Nanobody substitutions against ribulose-phosphate 3-epimerase

The target is ribulose-phosphate 3-epimerase, a sugar-phosphate enzyme, from Epulopiscium sp. 'N.t. morphotype B'.

Target sequence: MKISASLMCADLLNLEASIRQLEKTDIEMYHIDIMDGHFVPNLSLNFDTLTAIQKIATKPLDVHLMVTNPQDYISKLAALNVDYIVFHLETCNNPIRLLNEIRALGIKGGIALNPKTDPLALQYLLDYVDLIVIMTVEPGFAGQKFIPSQLSKISAVKNMCQNRDILIEVDGNITLENARNCYNLGADIGVLGTSVLFKADADYIAATTKFRNYVTNIISI

The binder is a 126-residue nanobody, starting from this sequence: QVQLVESGGGLVQAGGSLRLSCAVSGRTFGIKFIGWFRQAPGKEREFVATIRWNGGGTLYADSVKGRFTISRDTAKNMVFLQMNSLKIEDTALYYCAVASSRGFGPVSSASVYDYWGQGTQVTVSS

Structure prediction before any mutation:
């Protein structure tokens, strides 16, 4: 299972040190949560933080917009040349136009679904999207419990994608067990935070190795 | 399409210095990384250094860290490799490469780069 490391869950007083240690791992992406206080009742990473991260980060940047007006941020993210821009379907009336705008800027476009949102809402969007994010908690805060009903949404989305080159990402309390369950249902990428990666005394190389081996059943129990 | 032209190669004595240049032309919008690779006779192509086009984040191979410096001029679409304290083992054909479409591989992997120059020869003599 591919890894996107959730930087909002890192030690924010020591973010540079955390990123320099993550750079030594084989993780696929950094996950950047941007929150506006309106779509979710929280404020999170900003564009100045993202600019600072780019001074030391060499891995792909997976930007997750939890904002009411995602279109207002596309130009700024394009100027930072990020790798993925993900917006919530619930915030956009014209997602095809926005996905085409993102792609025309040389960036991969993604759609996130809140736990309440029916995956059938994607059925006419599949030719325009590069990444689908399935929220396994309600967005806005770390440390929530995984919502088991989202497991069936993963398999439904996987079946809808068929042979298309679309990645499926899961975000929300992705433990070792939850990650394996999601992976077996067709998820490609896990957003890793506090429960797996950003623990006290974390050895990120050991944690990511253990995660991959557990999810692929190389390490039983 | 992206086109890459390397220059500044040549013969240099061990302990000397040399500066390589890479001119980038064509479609330069959306470039993510520009890097240097090298290939010695009878060896595999190896990573030397790379720079993030936006933000300027760098990565160096351990064999060149502290001796080589990668830099960029975004206004001129140029990338440079300053090579100091050159060793005989630095003798190779040096390639400039661009990553404009990005997979999940490390930026030290040649597979991440989708456009390549013709190379410029660096020969270090004793």

The site on the target takes in the helix end and loop from Gln54 to Leu61, the stretch from Ala79 to Tyr84, and residues around Leu105 and Lys108. Beside these lies a partly hydrophobic patch of Lys2, Glu28, Met29, Tyr84 and Leu167. Numbering is sequential along each chain and follows no antibody scheme.

All structures here are models, so every effect on binding is a prediction and not a measurement. Each round alters the baseline, meaning the best design so far.

The first round makes Gly30→Tyr in CDR1, where the glycine only grazes target Asn81. Predicted affinity stays about level with the baseline. The tyrosine hydrogen-bonds to the backbone of target Ala104 and rests against Leu105 and Gly106. There is evidently room for a ring, but the extra contacts bring no clear gain, and Gly30 stays.

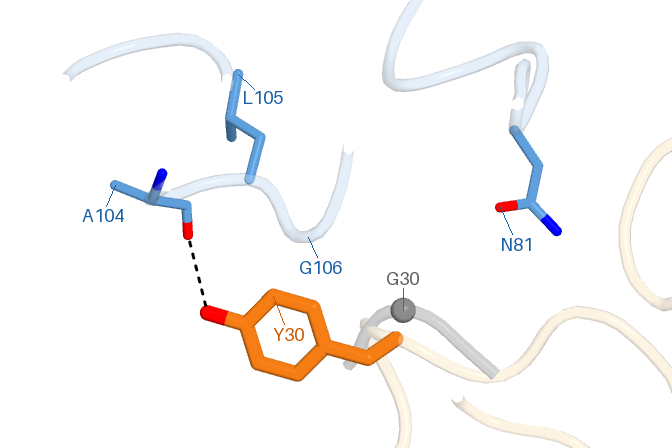
Gly30→Tyr beside target Asn81, Ala104, Leu105 and Gly106, with the old side chain gray, the new one orange and target residues blue. Only one of the repeated predictions is pictured each time, with dashes for its possible hydrogen bonds; only those that persist from model to model count as bonds in the text.

Next comes Ile31→Ala/Phe104→Ile. Ile31 hydrogen-bonds through its backbone to target Asn81, while Phe104 in CDR3 covers the hydrophobic patch. Versus the baseline, the variant is predicted to bind about equally well. Ala31 keeps the bond, which needs no side chain, and Ile104 touches the same residues as the ring did, suggesting that aromaticity is dispensable there. Elsewhere, binder Phe29 leaves target Leu105 and binder Asn54 changes partners. Neither substitution is kept.

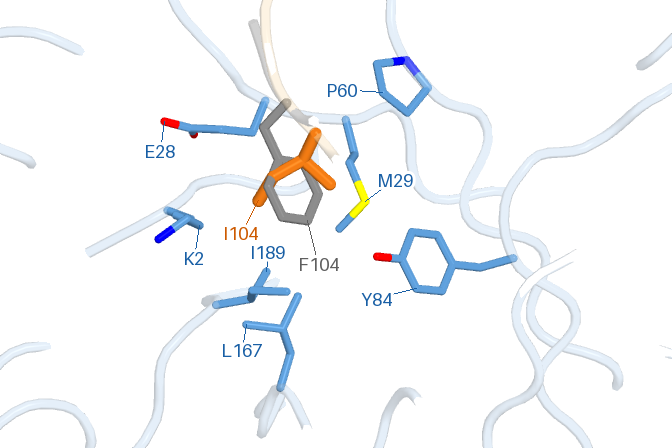
Phe104→Ile among target Lys2, Glu28, Met29, Tyr84 and Leu167.

Lys32→His replaces a CDR1 lysine that hydrogen-bonds to target Asn81 and the Val82 backbone and forms a salt bridge with Asp83. The variant's modelled hold on the target is looser than the baseline's. Histidine touches Asn81 and hydrogen-bonds to Asp83, but the salt bridge and the other hydrogen bonds are gone. Being shorter and mostly uncharged, it probably cannot serve this acidic, oxygen-rich spot as lysine does. Lys32 stays.

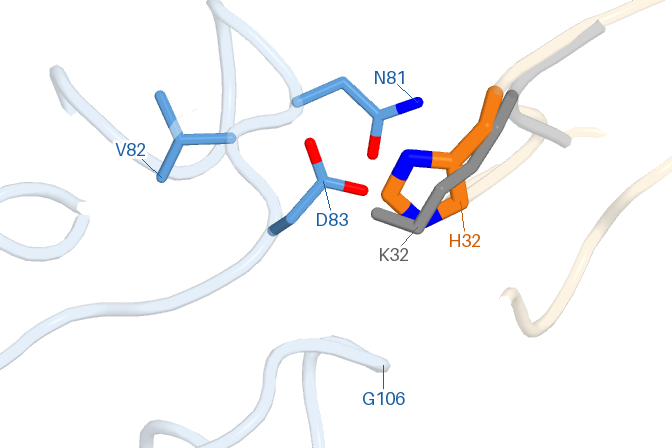
Lys32→His near target Asn81, Val82 and Asp83.

Asn54→Val alters a CDR2 residue that hydrogen-bonds to the backbone of target Ala79 and lies against Asn81. With this substitution, predicted binding appears enhanced. Valine gives up the hydrogen bond and nestles against target Leu80 and Asn81. A small nonpolar group may fit here without the cost of stripping water from an amide. This variant becomes the baseline.

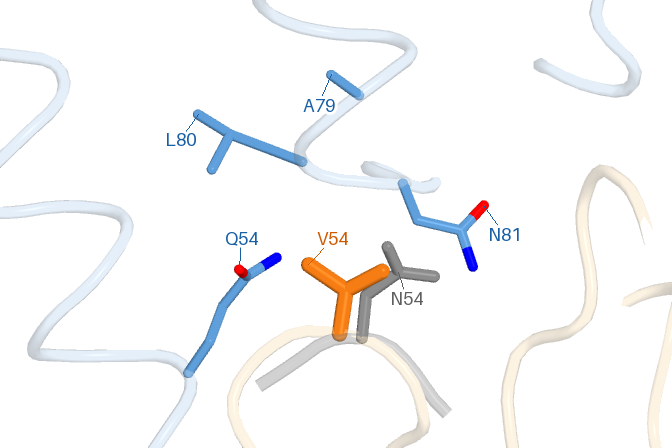
Asn54→Val with target Gln54, Ala79, Leu80 and Asn81.

Arg102→Ser/Phe104→Leu changes CDR3. Arg102 hydrogen-bonds to the backbone of target Thr58, lies along Lys59 and Pro60, and bonds through its own backbone to Lys108; Phe104 covers the hydrophobic patch. Predicted affinity improves over the baseline. Ser102 hydrogen-bonds to the backbone of target Asp83 and touches Asp83 and Lys108. Leu104 contacts a smaller area, comprising target Lys2, Met29 and Tyr84, and binder Leu59 now meets target Thr58.

Removing a positive charge from among target lysines may help, as may a better fit of the smaller side chains, but the credit cannot be divided. Both substitutions join Val54 in the baseline.

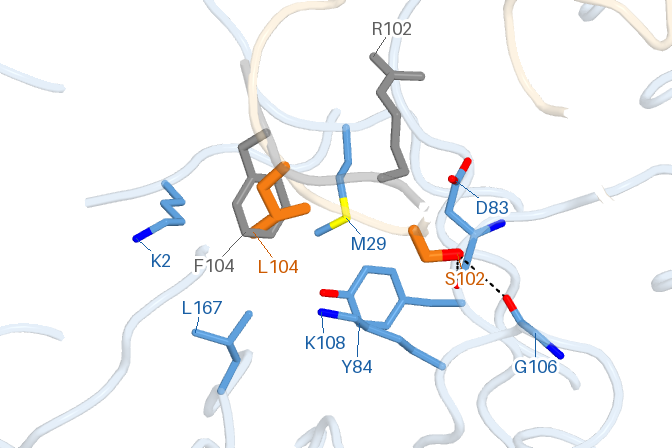
Arg102→Ser/Phe104→Leu with target Lys2, Met29, Asp83, Tyr84 and Lys108.

The following round makes Gly30→Asp/Arg52→Lys. Gly30 brushes target Asn81, while Arg52 in CDR2 lies against target Gln54 and Leu61 and hydrogen-bonds to the backbone at Ala57 and Lys59. The variant is predicted to bind far worse than the baseline. It cannot be placed reliably on the target, so there are no new contacts to read. Lysine keeps the charge but lacks arginine's broad guanidinium group, which can bridge backbone carbonyls. That is a plausible cause, though Asp30 may contribute. Both are discarded.

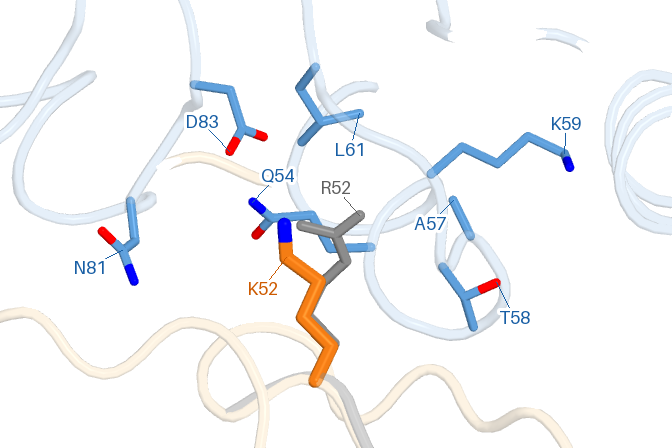
Arg52→Lys, with the variant laid onto the earlier design's pose, near target Gln54, Ala57, Lys59 and Leu61.

In Gly57→Ala/Gly105→Tyr, the first glycine makes backbone-to-backbone hydrogen bonds with target Gln54 and Lys55, and the second has no consistent contact. The predicted hold is neither clearly firmer nor looser than the baseline's. Binder Ala57 keeps the bond to target Gln54 and trades the other for contact with Lys55, Ile56 and Ala57, while binder Leu59 leaves target Thr58. Tyr105 finds no lasting partner. Gains and losses seem to cancel, and the baseline stands.

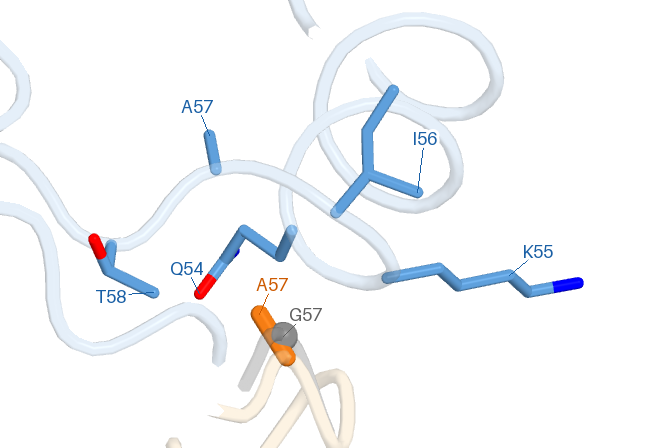
Gly57→Ala beside target Gln54, Lys55, Ile56 and Ala57.

Gly55→Gln adds a side chain where CDR2 only skims target Gln54 and Lys55. Predicted binding appears diminished relative to the baseline. The glutamine hydrogen-bonds to target Gln54 and the Leu80 backbone. However, binder Val54 loses target Leu80 and Asn81, and binder Arg52 loses target Leu61. The new bonds seem to come at the expense of the neighbours' fit, and Gly55 stays.

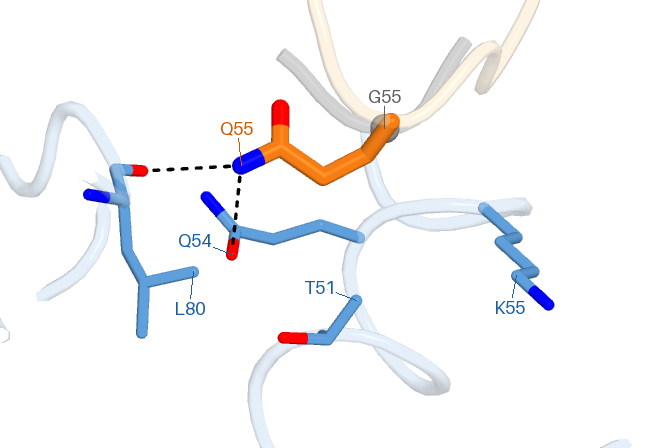
Gly55→Gln with target Thr51, Gln54, Lys55 and Leu80.

Leu59→Trp/Leu104→Phe enlarges two binder leucines, one touching target Thr58 and the other Lys2, Met29 and Tyr84. Predicted affinity falls far below the baseline. Trp59 spreads over target Ile56, Ala57 and Thr58, and Phe104 reaches Glu28, Pro60 and Leu167 while leaving Tyr84. Binder Arg52 loses its bond to target Lys59 and its contact with Leu61, and binder Gly57 loses its bond to target Gln54. Since earlier baselines carried Phe104, crowding of CDR2 by tryptophan is a reasonable suspect, but it is not tested alone. Both leucines stay.

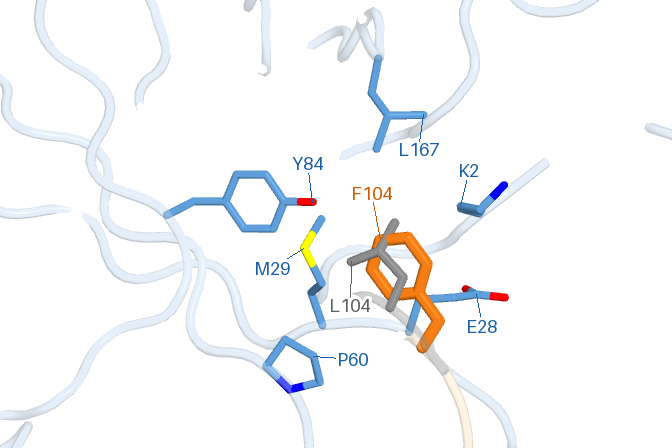
Leu104→Phe among target Lys2, Glu28, Met29, Pro60, Tyr84 and Leu167.

Gly55→Ala puts a methyl group on the glycine that skims target Gln54 and Lys55. The variant is expected to bind worse than the baseline. Alanine touches both residues and binder Arg52 gains a hydrogen bond to target Gln54, but binder Val54 again loses target Leu80. That so small a group has a cost suggests tight space, or a backbone shape that only glycine adopts easily. The baseline is unchanged.

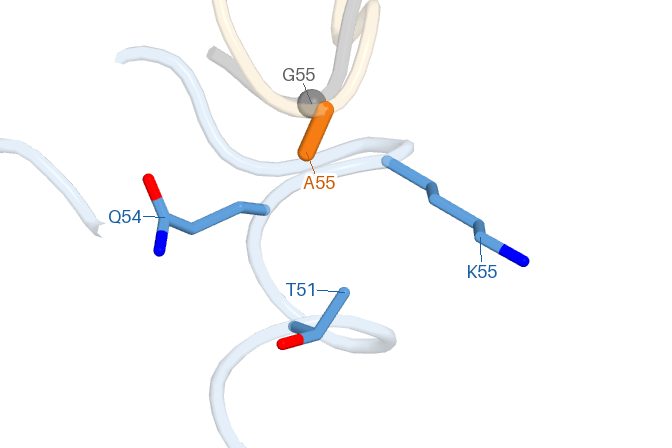
Gly55→Ala near target Thr51, Gln54 and Lys55.

Val54→Asn restores the starting residue in place of the valine touching target Leu80 and Asn81. The modelled hold is about as firm as the baseline's. Asparagine now hydrogen-bonds to target Gln54 and the Leu80 backbone, and also leans on Leu80. These partners differ from its original ones, so valine's earlier advantage may depend on the rest of the design, which has since changed in CDR3. Val54 is retained.

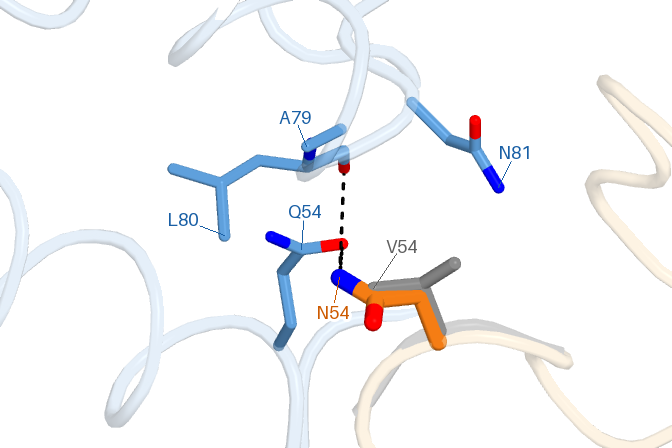
Val54→Asn with target Gln54, Ala79, Leu80 and Asn81.

Gly55→Tyr places a ring where glycine lightly meets target Gln54 and Lys55. In its presence, predicted binding appears weaker than the baseline's. Tyrosine lies against target Thr51, Gln54 and Leu80 and hydrogen-bonds to the Ala79 backbone. As with glutamine, binder Val54 loses its contacts and binder Arg52 loses target Leu61. Small, polar and aromatic replacements all pull Val54 from target Leu80, which suggests that glycine lets this loop seat properly. It stays.

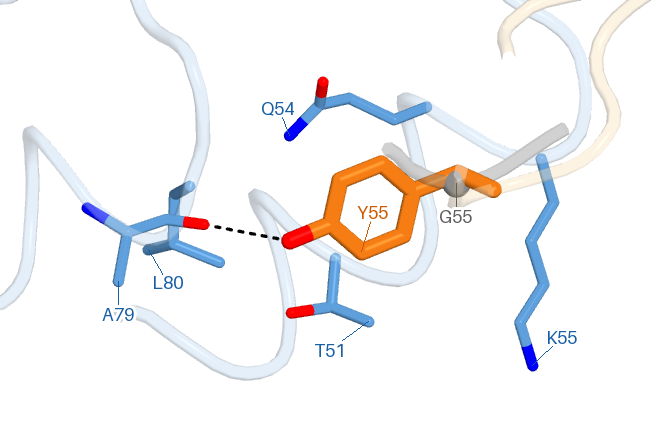
Gly55→Tyr with target Thr51, Gln54, Ala79 and Leu80.

Gly55→Asp/Gly57→Met replaces both the glycine skimming target Gln54 and Lys55 and the one bonded to their backbone. Predicted affinity drops far below the baseline. The nanobody shifts on the target, with Asp55 hardly reaching Gln54 and Met57 lying on Ile56 and Thr58 without the backbone bonds. Despite some new contacts, binder Ile31, Lys32 and Arg52 lose hydrogen bonds to target Asn81, Val82 and Lys59, respectively. The loop probably cannot keep its close approach, though the individual effects are unknown. Neither substitution is kept.

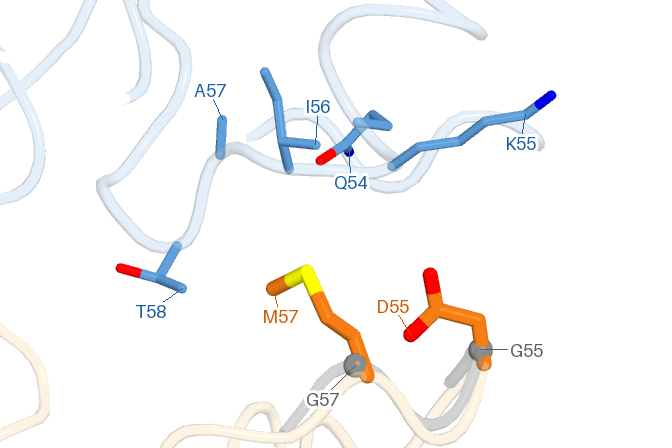
Gly55→Asp/Gly57→Met, with the old binder laid onto the new pose, beside target Gln54 through Thr58.

Ile31→Leu/Arg52→Lys alters the residue whose backbone bonds to target Asn81 and the arginine spanning target Gln54, Ala57, Lys59 and Leu61. Binding is predicted to be far worse than the baseline's, and no trustworthy arrangement of the complex emerges. Position 31 accepted alanine earlier, and Lys52 has now failed with different companions, so losing the arginine is the likelier cause. The baseline stands.

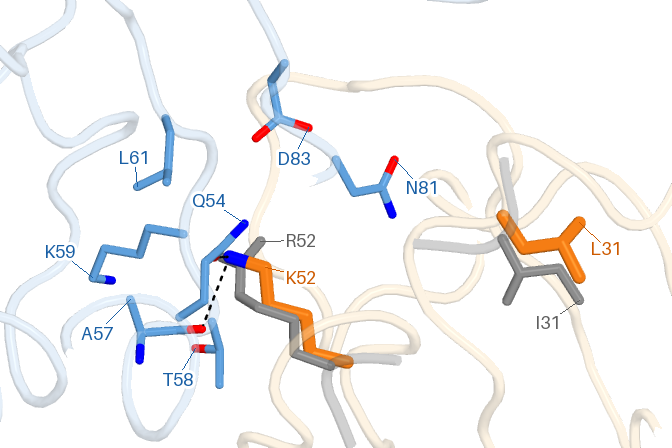
Ile31→Leu/Arg52→Lys near target Gln54, Ala57, Lys59, Leu61 and Asn81.

Arg52→Tyr changes only that arginine, with its hydrogen bonds to the target backbone at Ala57 and Lys59. The predicted hold is far looser than the baseline's, again without a dependable placement. Here the loss can be assigned to position 52. Neither a ring nor, apparently, another positive charge can stand in for arginine's reach and hydrogen-bond geometry. Arg52 stays.

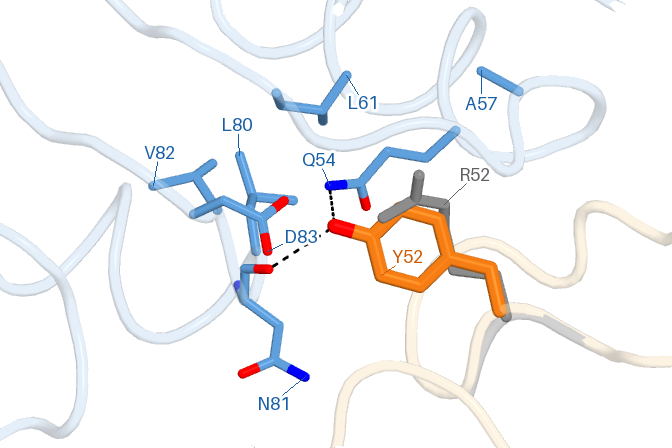
Arg52→Tyr near target Gln54, Ala57, Leu61 and Asn81.

Val107→Ala trims a CDR3 residue resting on target Thr58. Predicted binding appears essentially unaffected. Alanine makes only faint contact with Thr58, while binder Ser102 gains target Ile107 and binder Leu104 loses target Tyr84. The valine's contact seems to contribute little, and the baseline is unchanged.

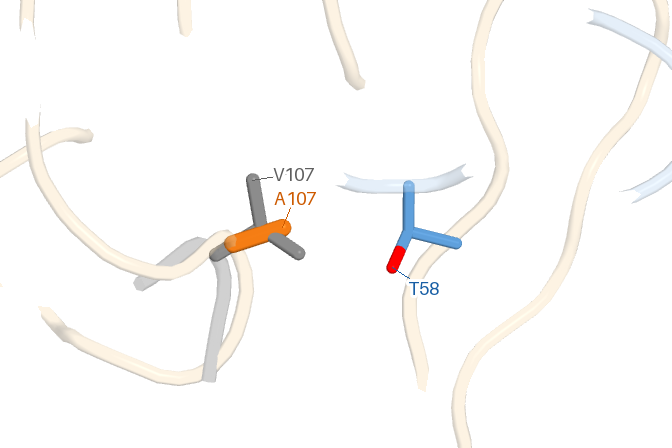
Val107→Ala beside target Thr58.

The best design overall carries Asn54→Val/Arg102→Ser/Phe104→Leu. It is predicted to bind far better than the starting nanobody, although its modelled interface is only moderately confident.

Final sequence: QVQLVESGGGLVQAGGSLRLSCAVSGRTFGIKFIGWFRQAPGKEREFVATIRWVGGGTLYADSVKGRFTISRDTAKNMVFLQMNSLKIEDTALYYCAVASSSGLGPVSSASVYDYWGQGTQVTVSS

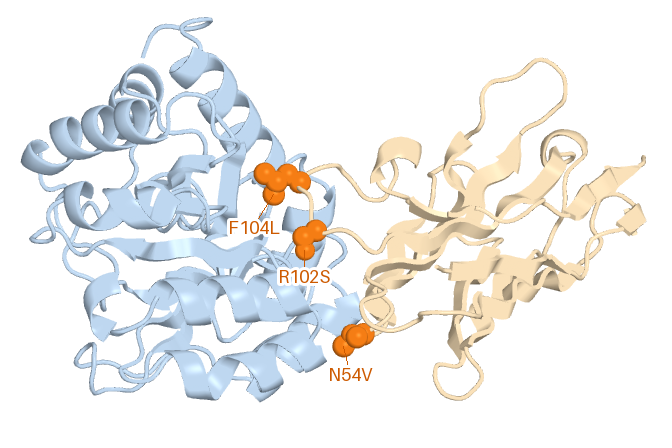
The final complex, with the target pale blue, the binder pale orange and side chains that differ from the start as orange spheres.

Against this target, the predictions favor a binder anchored by Arg52, bonded to the target backbone at Ala57 and Lys59, and by Lys32, which engages target Asn81, Val82 and Asp83. They favor glycine at binder position 55 and a small residue at 57, where CDR2 runs close to the target's helix end. At position 54, valine against target Leu80 suits, though asparagine does about as well alongside the final CDR3. That loop does best with the pairing of a small polar Ser102 near target Asp83 and Lys108 and an aliphatic Leu104 on the hydrophobic patch.

Binder positions 30, 31, 105 and 107 tolerate some change without predicted gain. The predictions argue against replacing Arg52 or Lys32, adding a side chain at position 55 and, less certainly, putting bulk at 57 or 59. New contacts are a poor bargain here when they displace the ones already seating CDR2.